# Mutating a nanobody against a Chryseobacterium helix-turn-helix protein

The target is a helix-turn-helix type 11 domain-containing protein from Chryseobacterium.

Target sequence: MQDFIDSTDQKKTRKIILLKQLLTFLKMKRSKELVEKRKDFVNDYVKRNQDKQMKVIVTELTEMLFLSERTIYNIIQE

Starting nanobody, numbered sequentially along the chain: QVQLQESGGGLVQAGGSLRLSCAASGYTPGIFGTGWYRQAPGKEREFVAAIINSDDTDYADSVKGRFTISRDNAKNTVYLQMNSLKPEDTAVYYCAANKQIPSPTLYWGQGTQVTVSS

The two are predicted to dock like this:
Amino acid sequence: MQDFIDSTDQKKTRKIILLKQLLTFLKMKRSKELVEKRKDFVNDYVKRNQDKQMKVIVTELTEMLFLSERTIYNIIQE
Amino acid sequence: QVQLQESGGGLVQAGGSLRLSCAASGYTPGIFGTGWYRQAPGKEREFVAAIINSDDTDYADSVKGRFTISRDNAKNTVYLQMNSLKPEDTAVYYCAANKQIPSPTLYWGQGTQVTVSS
């Protein structure tokens, strides 16, 4: 009885740890893909609208992507 | 068509709290995100906070840590919890929704006044 209870607790702990590791990996991978896709869109929009002031471009991007001005400027700098 | 109705504005003393609501109605499939903008008298409209369909959020630096955006999909409603309010938060607050399908369209509410007194 004691060995069975201890073995079951160890299996639950290992499953929880593995699940957390998998969720962290999936979250990180999805975040990386999202960041790259945003960067491509932002840089393309800036190139296509070079006739506008940067402040105007950034304001328009907040409305299209629903990101803060700081986030958009950070994307442009990278 | 999408209609947005803000509510929850009013007069509050500095340090106080308010919760704004943005209820969406009409044909809402295709909305990518919902956000809040604000405009004080004599100033340009500025981004405050937004939440997109993946539940990712972003905030203006001036409100980060004090304001929290959240969503209730069952009610088609987005909330802005505003804590530690300052007189410089005084503005008309507008809800905005970005619908990407069938074509990119930005919808605005009529605005709700928030006044923070010292």

Nothing here was measured: all structures and binding effects are computed predictions.

1. The first mutation is D56E in the binder's CDR2, where the aspartate only grazes target L34. The binder bearing it is predicted to perform about like the starting design, which remains the running best. The longer glutamate brushes target R30 and R38. The charges are complementary, but no salt bridge forms, which probably explains why so little changes.

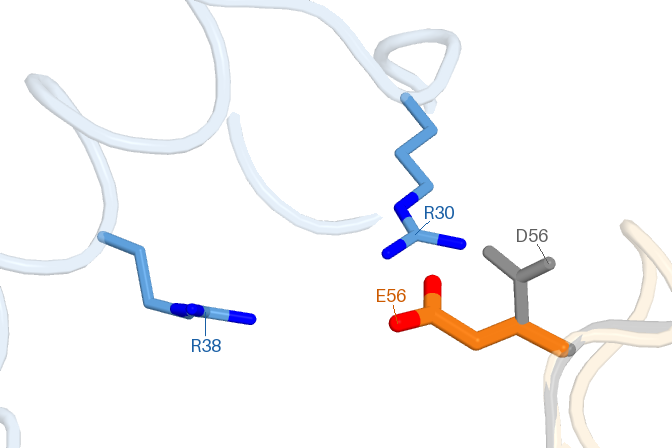
Binder D56E near target R30 and R38, with the old binder laid onto the new pose (old side chain gray, new one orange, target residues blue). Dashes in these pictures mark polar contacts in a single prediction; only those that persist from model to model count as bonds in the text.

2. G33Y and T34Y change neighboring CDR1 residues, both in slight contact with target F66. The predicted effect on binding is strongly unfavorable, and neither is kept. The model cannot place this mutant on the target with confidence. Two aromatic rings may be too much for space that held a glycine and a threonine, though either alone could be responsible.

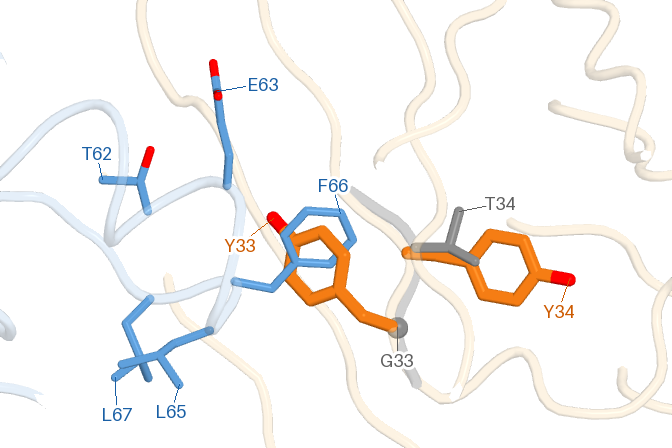
Binder G33Y and T34Y laid onto the earlier pose, beside target T62, E63 and L65 to L67.

3. L106V shortens a CDR3 leucine that lies against target E63 and F66. This mutant is predicted to roughly match the running best and is set aside. The valine keeps F66 but lets go of E63, and the pose shifts. Binder Q100 and P104 pick up target L26 and L22, while binder F32 leaves target L65 and binder Y37 loses hydrogen bonds to target T62 and E63. Binder K64 also nears the like-charged target R70. Gains and losses appear to cancel.

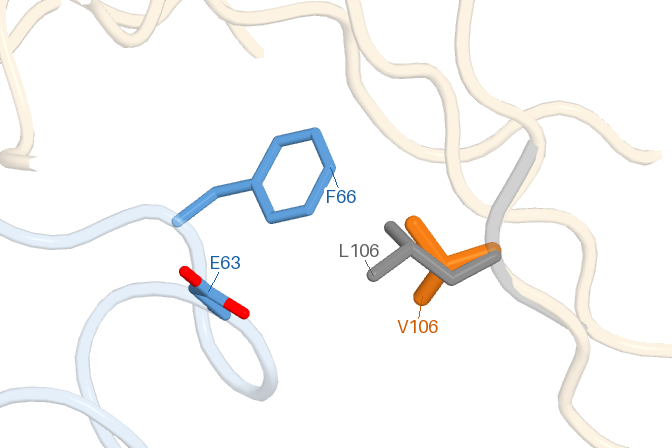
Binder L106V beside target E63 and F66, with the old binder laid onto the new pose.

4. F32N and T34M are both in CDR1, where F32 rests on target L65 and T34 skims target F66. The binder bearing them is predicted to underperform the running best, so both are dropped. N32 finds no lasting partner, and M34 engages F66 no more than threonine did. Binder I52 gains F66, but binder N98 loses its hydrogen bond to the target's E63 backbone. Giving up that bond and the hydrophobic contact with L65 plausibly accounts for the decline.

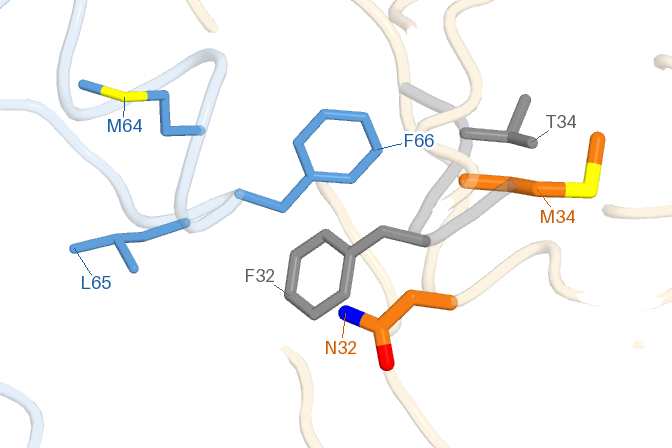
Binder F32N and T34M beside target M64, L65 and F66.

5. G33N, S54E and I101L put a mutation in each CDR. G33 has only a glancing contact with target F66, and S54 and I101 have no consistent partners. The predicted effect is favorable, and this mutant becomes the running best. N33 now sits against F66, L101 covers target L65 and F66, and E54 forms a salt bridge with target K27. The pose shifts, bringing binder Y37 and I52 onto F66 and binder P102 onto target F41, at the cost of the binder's F32 contact with L65 and Y37 hydrogen bonds to target T62 and E63. Fuller burial of F66 and the new charge pair are likely reasons, but no single mutation can take the credit.

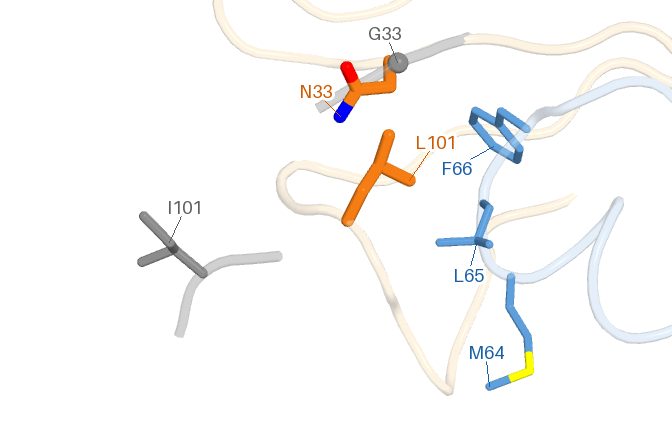
Binder I101L and G33N around target M64, L65 and F66, with the old binder laid onto the new pose.

6. Next come N33G, E54D and D58K. N33 contacts target F66, E54 pairs with target K27, and D58, in CDR2, hydrogen bonds to target T71 and to both the backbone and side chain of target S68. This mutant is predicted to bind far worse than the running best and is discarded. It adopts a different pose, with G33 hardly reaching F66, D54 unpartnered and K58 lying against target T62. Lysine cannot accept hydrogen bonds as a carboxylate does, which may matter greatly, although the other mutations also give up contacts.

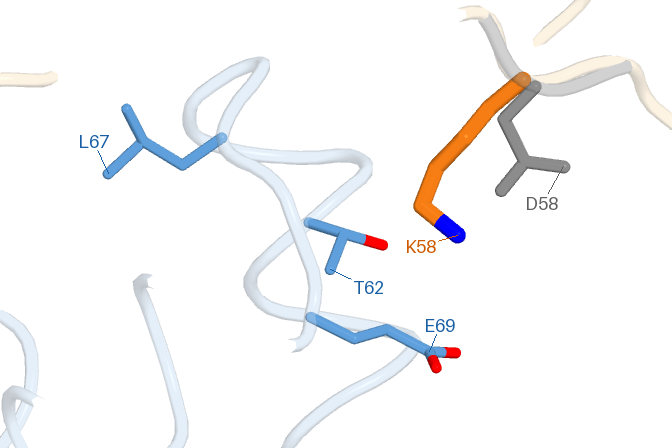
Binder D58K with target T62, L67 and E69, the old binder laid onto the new pose.

7. A50F, N53D and L101I alter CDR2 and CDR3. A50 sits against target F66, N53 grazes target L34, and L101 covers target L65 and F66. The binder bearing them is predicted to fall far below the running best, and none is kept. No reliable pose emerges. Since even alanine reaches F66 from position 50, a phenylalanine there may crowd it, and isoleucine's earlier branching may fit less well at 101.

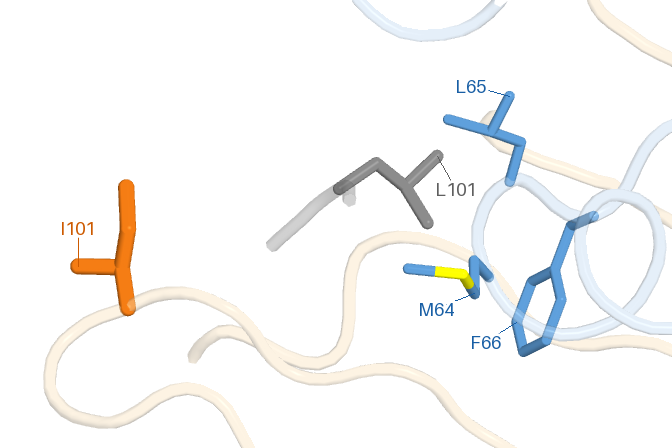
Binder L101I laid onto the earlier pose, beside target M64, L65 and F66.

8. D58W replaces the aspartate bonded to target S68 and T71, and A96L enlarges a CDR3 alanine touching target F66. The predicted effect is severely unfavorable, so the running best stands. The model leaves the binder's placement uncertain. Tryptophan cannot reproduce the carboxylate's hydrogen bonds, and leucine may overfill the space beside F66.

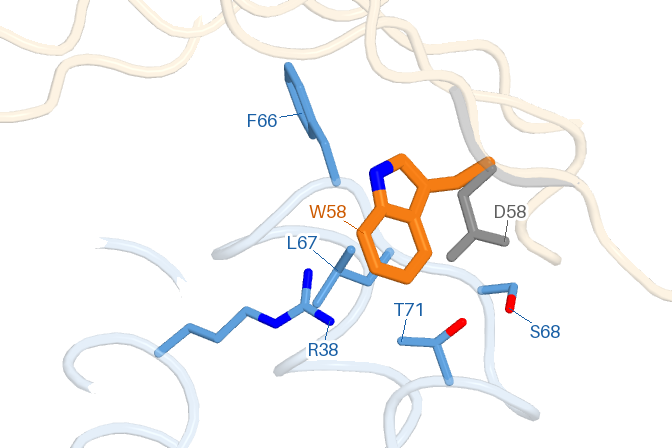
Binder D58W laid onto the earlier pose, among target R38, F66, L67, S68 and T71.

9. E54Q and D58I neutralize two CDR2 acids, the partner of target K27 and the partner of target S68 and T71. This mutant is expected to bind much worse than the running best and goes no further. It has no dependable pose. Glutamine keeps glutamate's length without its charge, and isoleucine's side chain cannot hydrogen bond, so both polar attachments probably suffer.

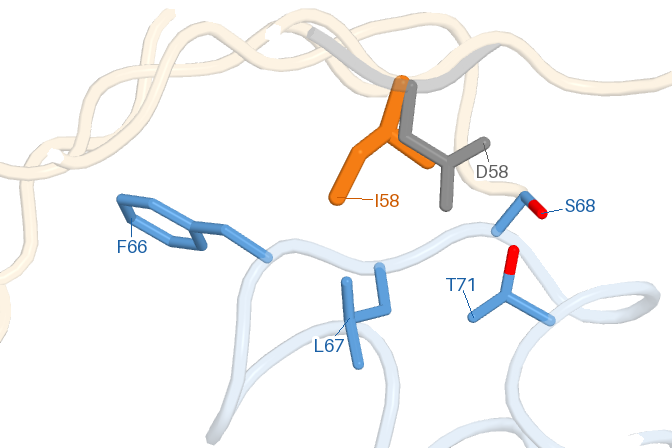
Binder D58I laid onto the earlier pose, next to target F66, L67, S68 and T71.

10. D58S, Y59L and L101K change the aspartate holding target S68 and T71, a tyrosine that skims S68, and the leucine on target L65 and F66. The binder bearing them is predicted to underperform the running best by a wide margin and is dropped. The model settles on no convincing complex. Serine is polar but perhaps too short, and it lacks aspartate's charge, while lysine brings a charge to a hydrophobic patch.

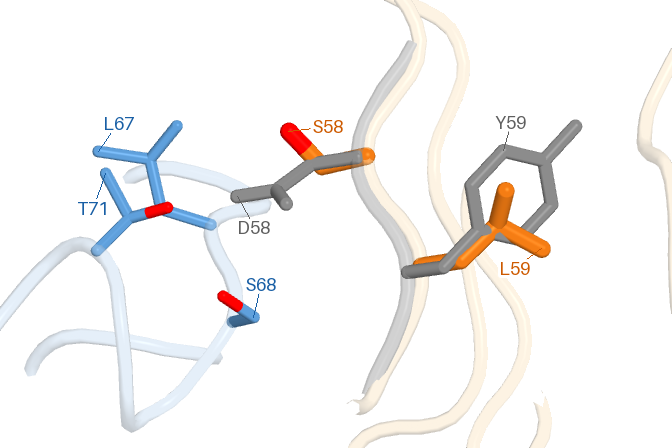
Binder D58S and Y59L laid onto the earlier pose, near target L67, S68 and T71.

11. D56E returns, now in the background of mutant 5, where D56 has no persistent target contact. The predicted effect is favorable, making this the running best. E56 forms a salt bridge with target R38, and binder D58 gains contact with target L67. The same mutation was neutral in the starting design. Presumably the intervening shift in pose brought R38 within range of one extra methylene.

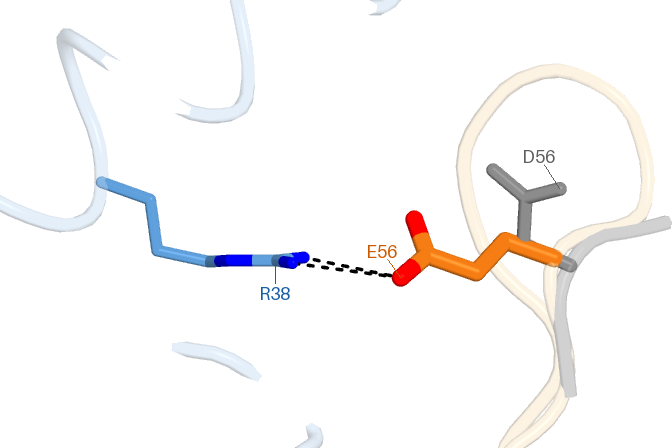
Binder D56E beside target R38.

12. P104G and L106A trim CDR3, where P104 has no regular partner and L106 lies against target E63 and F66. This mutant is predicted to outperform the running best and takes its place. Neither new residue holds a contact with the target, but binder P102 gains target M64, while binder D58 loses target L67. The contacts do not fully explain the gain. A less bulky, more flexible CDR3 may seat P102 better.

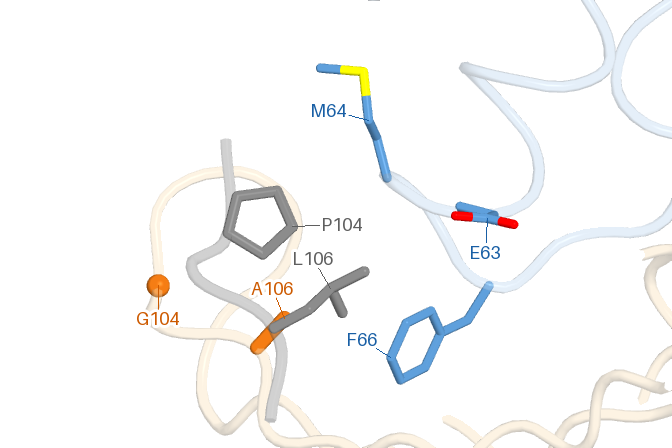
Binder L106A and P104G near target E63, M64 and F66.

13. E54D, Y59V and A96G each shrink a side chain. By now E54 pairs with target R30, while Y59 grazes target S68 and A96 touches target F66. The binder bearing them is predicted to underperform the running best and is not kept. D54 contacts target K27 without a salt bridge, V59 still grazes S68, and G96 scarcely reaches F66. Binder L101 also loses F66, and binder P102 loses target M64 and L65. Aspartate seems too short at 54, and the hydrophobic contacts loosen as well.

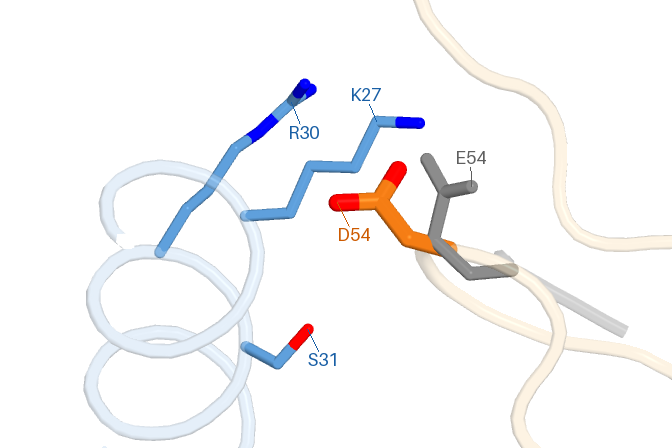
Binder E54D with target K27, R30 and S31.

14. N98W changes a single CDR3 residue that lies against target F66. The predicted effect is strongly unfavorable, and the asparagine stays. The mutant cannot be docked with any confidence, and here the loss belongs to one mutation. An aromatic partner for F66 sounds attractive, but the snug space around it probably cannot take an indole.

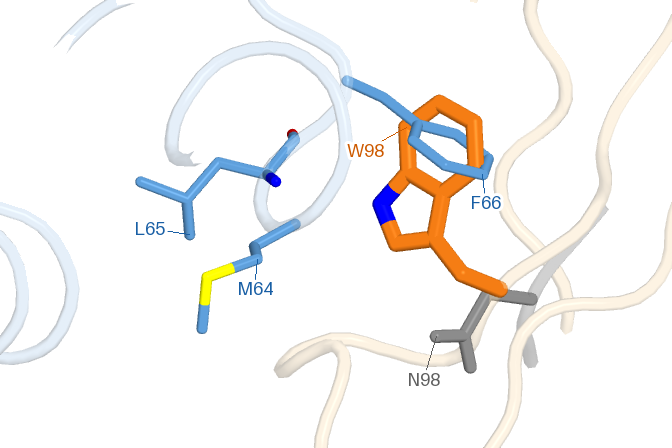
Binder N98W laid onto the earlier pose, beside target M64, L65 and F66.

15. N33D, A50K and I52L change residues in CDR1 and CDR2 that all contact target F66. This mutant is predicted to bind far less well than the running best and is discarded. Its position on the target is unresolved. Burying charges against a phenyl ring is a likely cost, as is lysine's bulk at 50. The milder I52L cannot be judged separately.

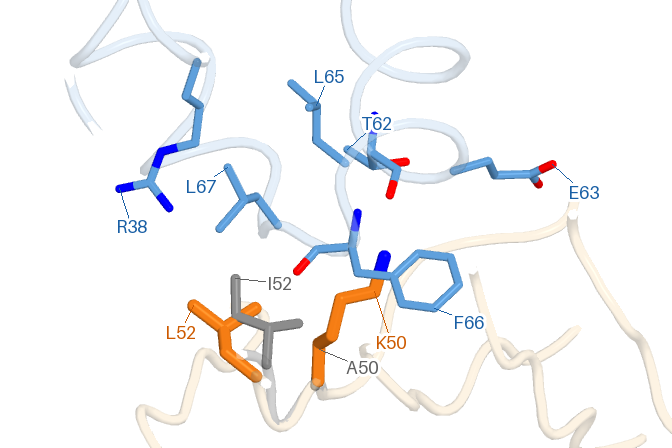
Binder A50K and I52L laid onto the earlier pose, among target R38, T62, E63 and L65 to L67.

16. T34I, A50P and L101Y also surround target F66: T34 brushes it, A50 rests on it, and L101 spans it and target L65. The binder bearing them is predicted to trail the running best badly, and none is carried forward. No trustworthy pose results. Proline may distort the strand at 50, and tyrosine may be too large at 101.

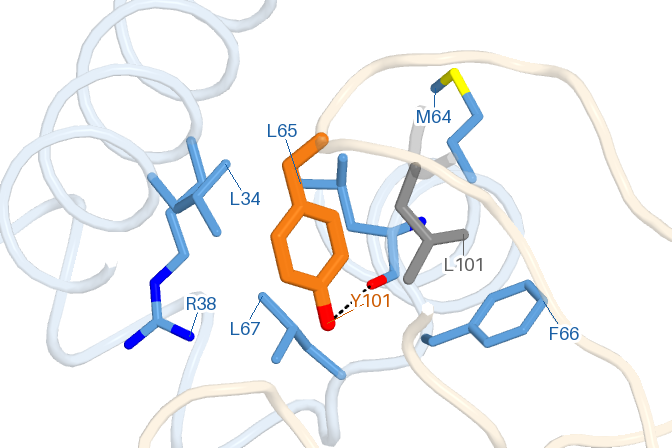
Binder L101Y with target L34, R38 and M64 to L67.

17. N53Q and Y59N are in CDR2, and P102D is in CDR3. N53 now lies against target L34, Y59 skims target S68, and P102 contacts target F41, M64 and L65. The predicted effect is unfavorable, so the running best is unchanged. Q53 only brushes target R30, N59 still skims S68, and D102 has no stable partner. Binder N98 gains a hydrogen bond to the target's M64 backbone, but the binder loses the contacts of I52 with F66 and L101 with L65, plus the E56 salt bridge to R38. Putting a charge where proline met a hydrophobic patch is a plausible cause, though not isolated.

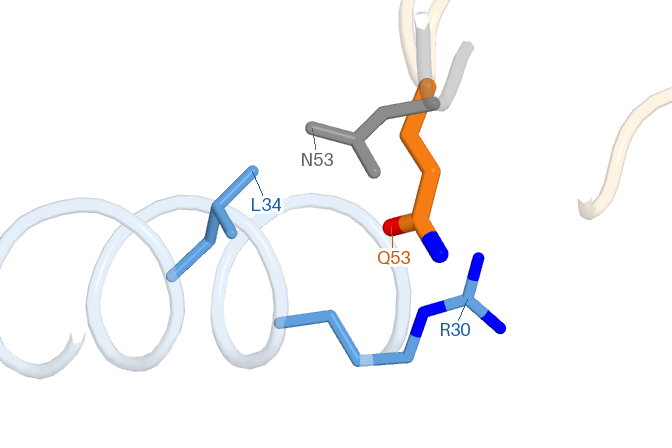
Binder N53Q near target R30 and L34.

The best design overall is mutant 12, carrying G33N, S54E, D56E, I101L, P104G and L106A. It is predicted to bind far better than the start, with a confidently modelled interface.

Final sequence: QVQLQESGGGLVQAGGSLRLSCAASGYTPGIFNTGWYRQAPGKEREFVAAIINEDETDYADSVKGRFTISRDNAKNTVYLQMNSLKPEDTAVYYCAANKQLPSGTAYWGQGTQVTVSS

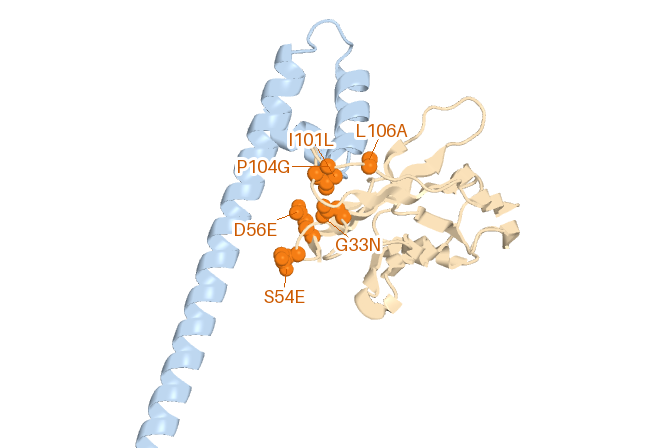
The whole final complex, with the target pale blue, the binder pale orange and side chains that differ from the start as orange spheres.

The predictions favor a binder that closely surrounds F66 in the target's loop. Binder N33, Y37, F47, A50, I52, A96, N98 and L101 do this with uncharged side chains, and the fit appears to need small ones at 50 and 96. Leucine at 101 and proline at 102 extend the hydrophobic cover to target L65, M64 and F41, while small residues at 104 and 106 are favored as a pair.

Around this center, the predictions favor acids. Aspartate at binder 58 holds target S68 and T71, and every mutant replacing it fares far worse, though each carries other mutations too. Glutamates at binder 54 and 56 reach target R30 and R38, where aspartate appears too short. The framework contributes as well: binder D61 pairs with target R70, R45 pairs with target E63, and Y37 hydrogen bonds to the target's T62 backbone.

The changes to avoid, on these predictions, are added bulk around F66 (most clearly tryptophan at 98), charges against the hydrophobic patch, and loss of the CDR2 acids.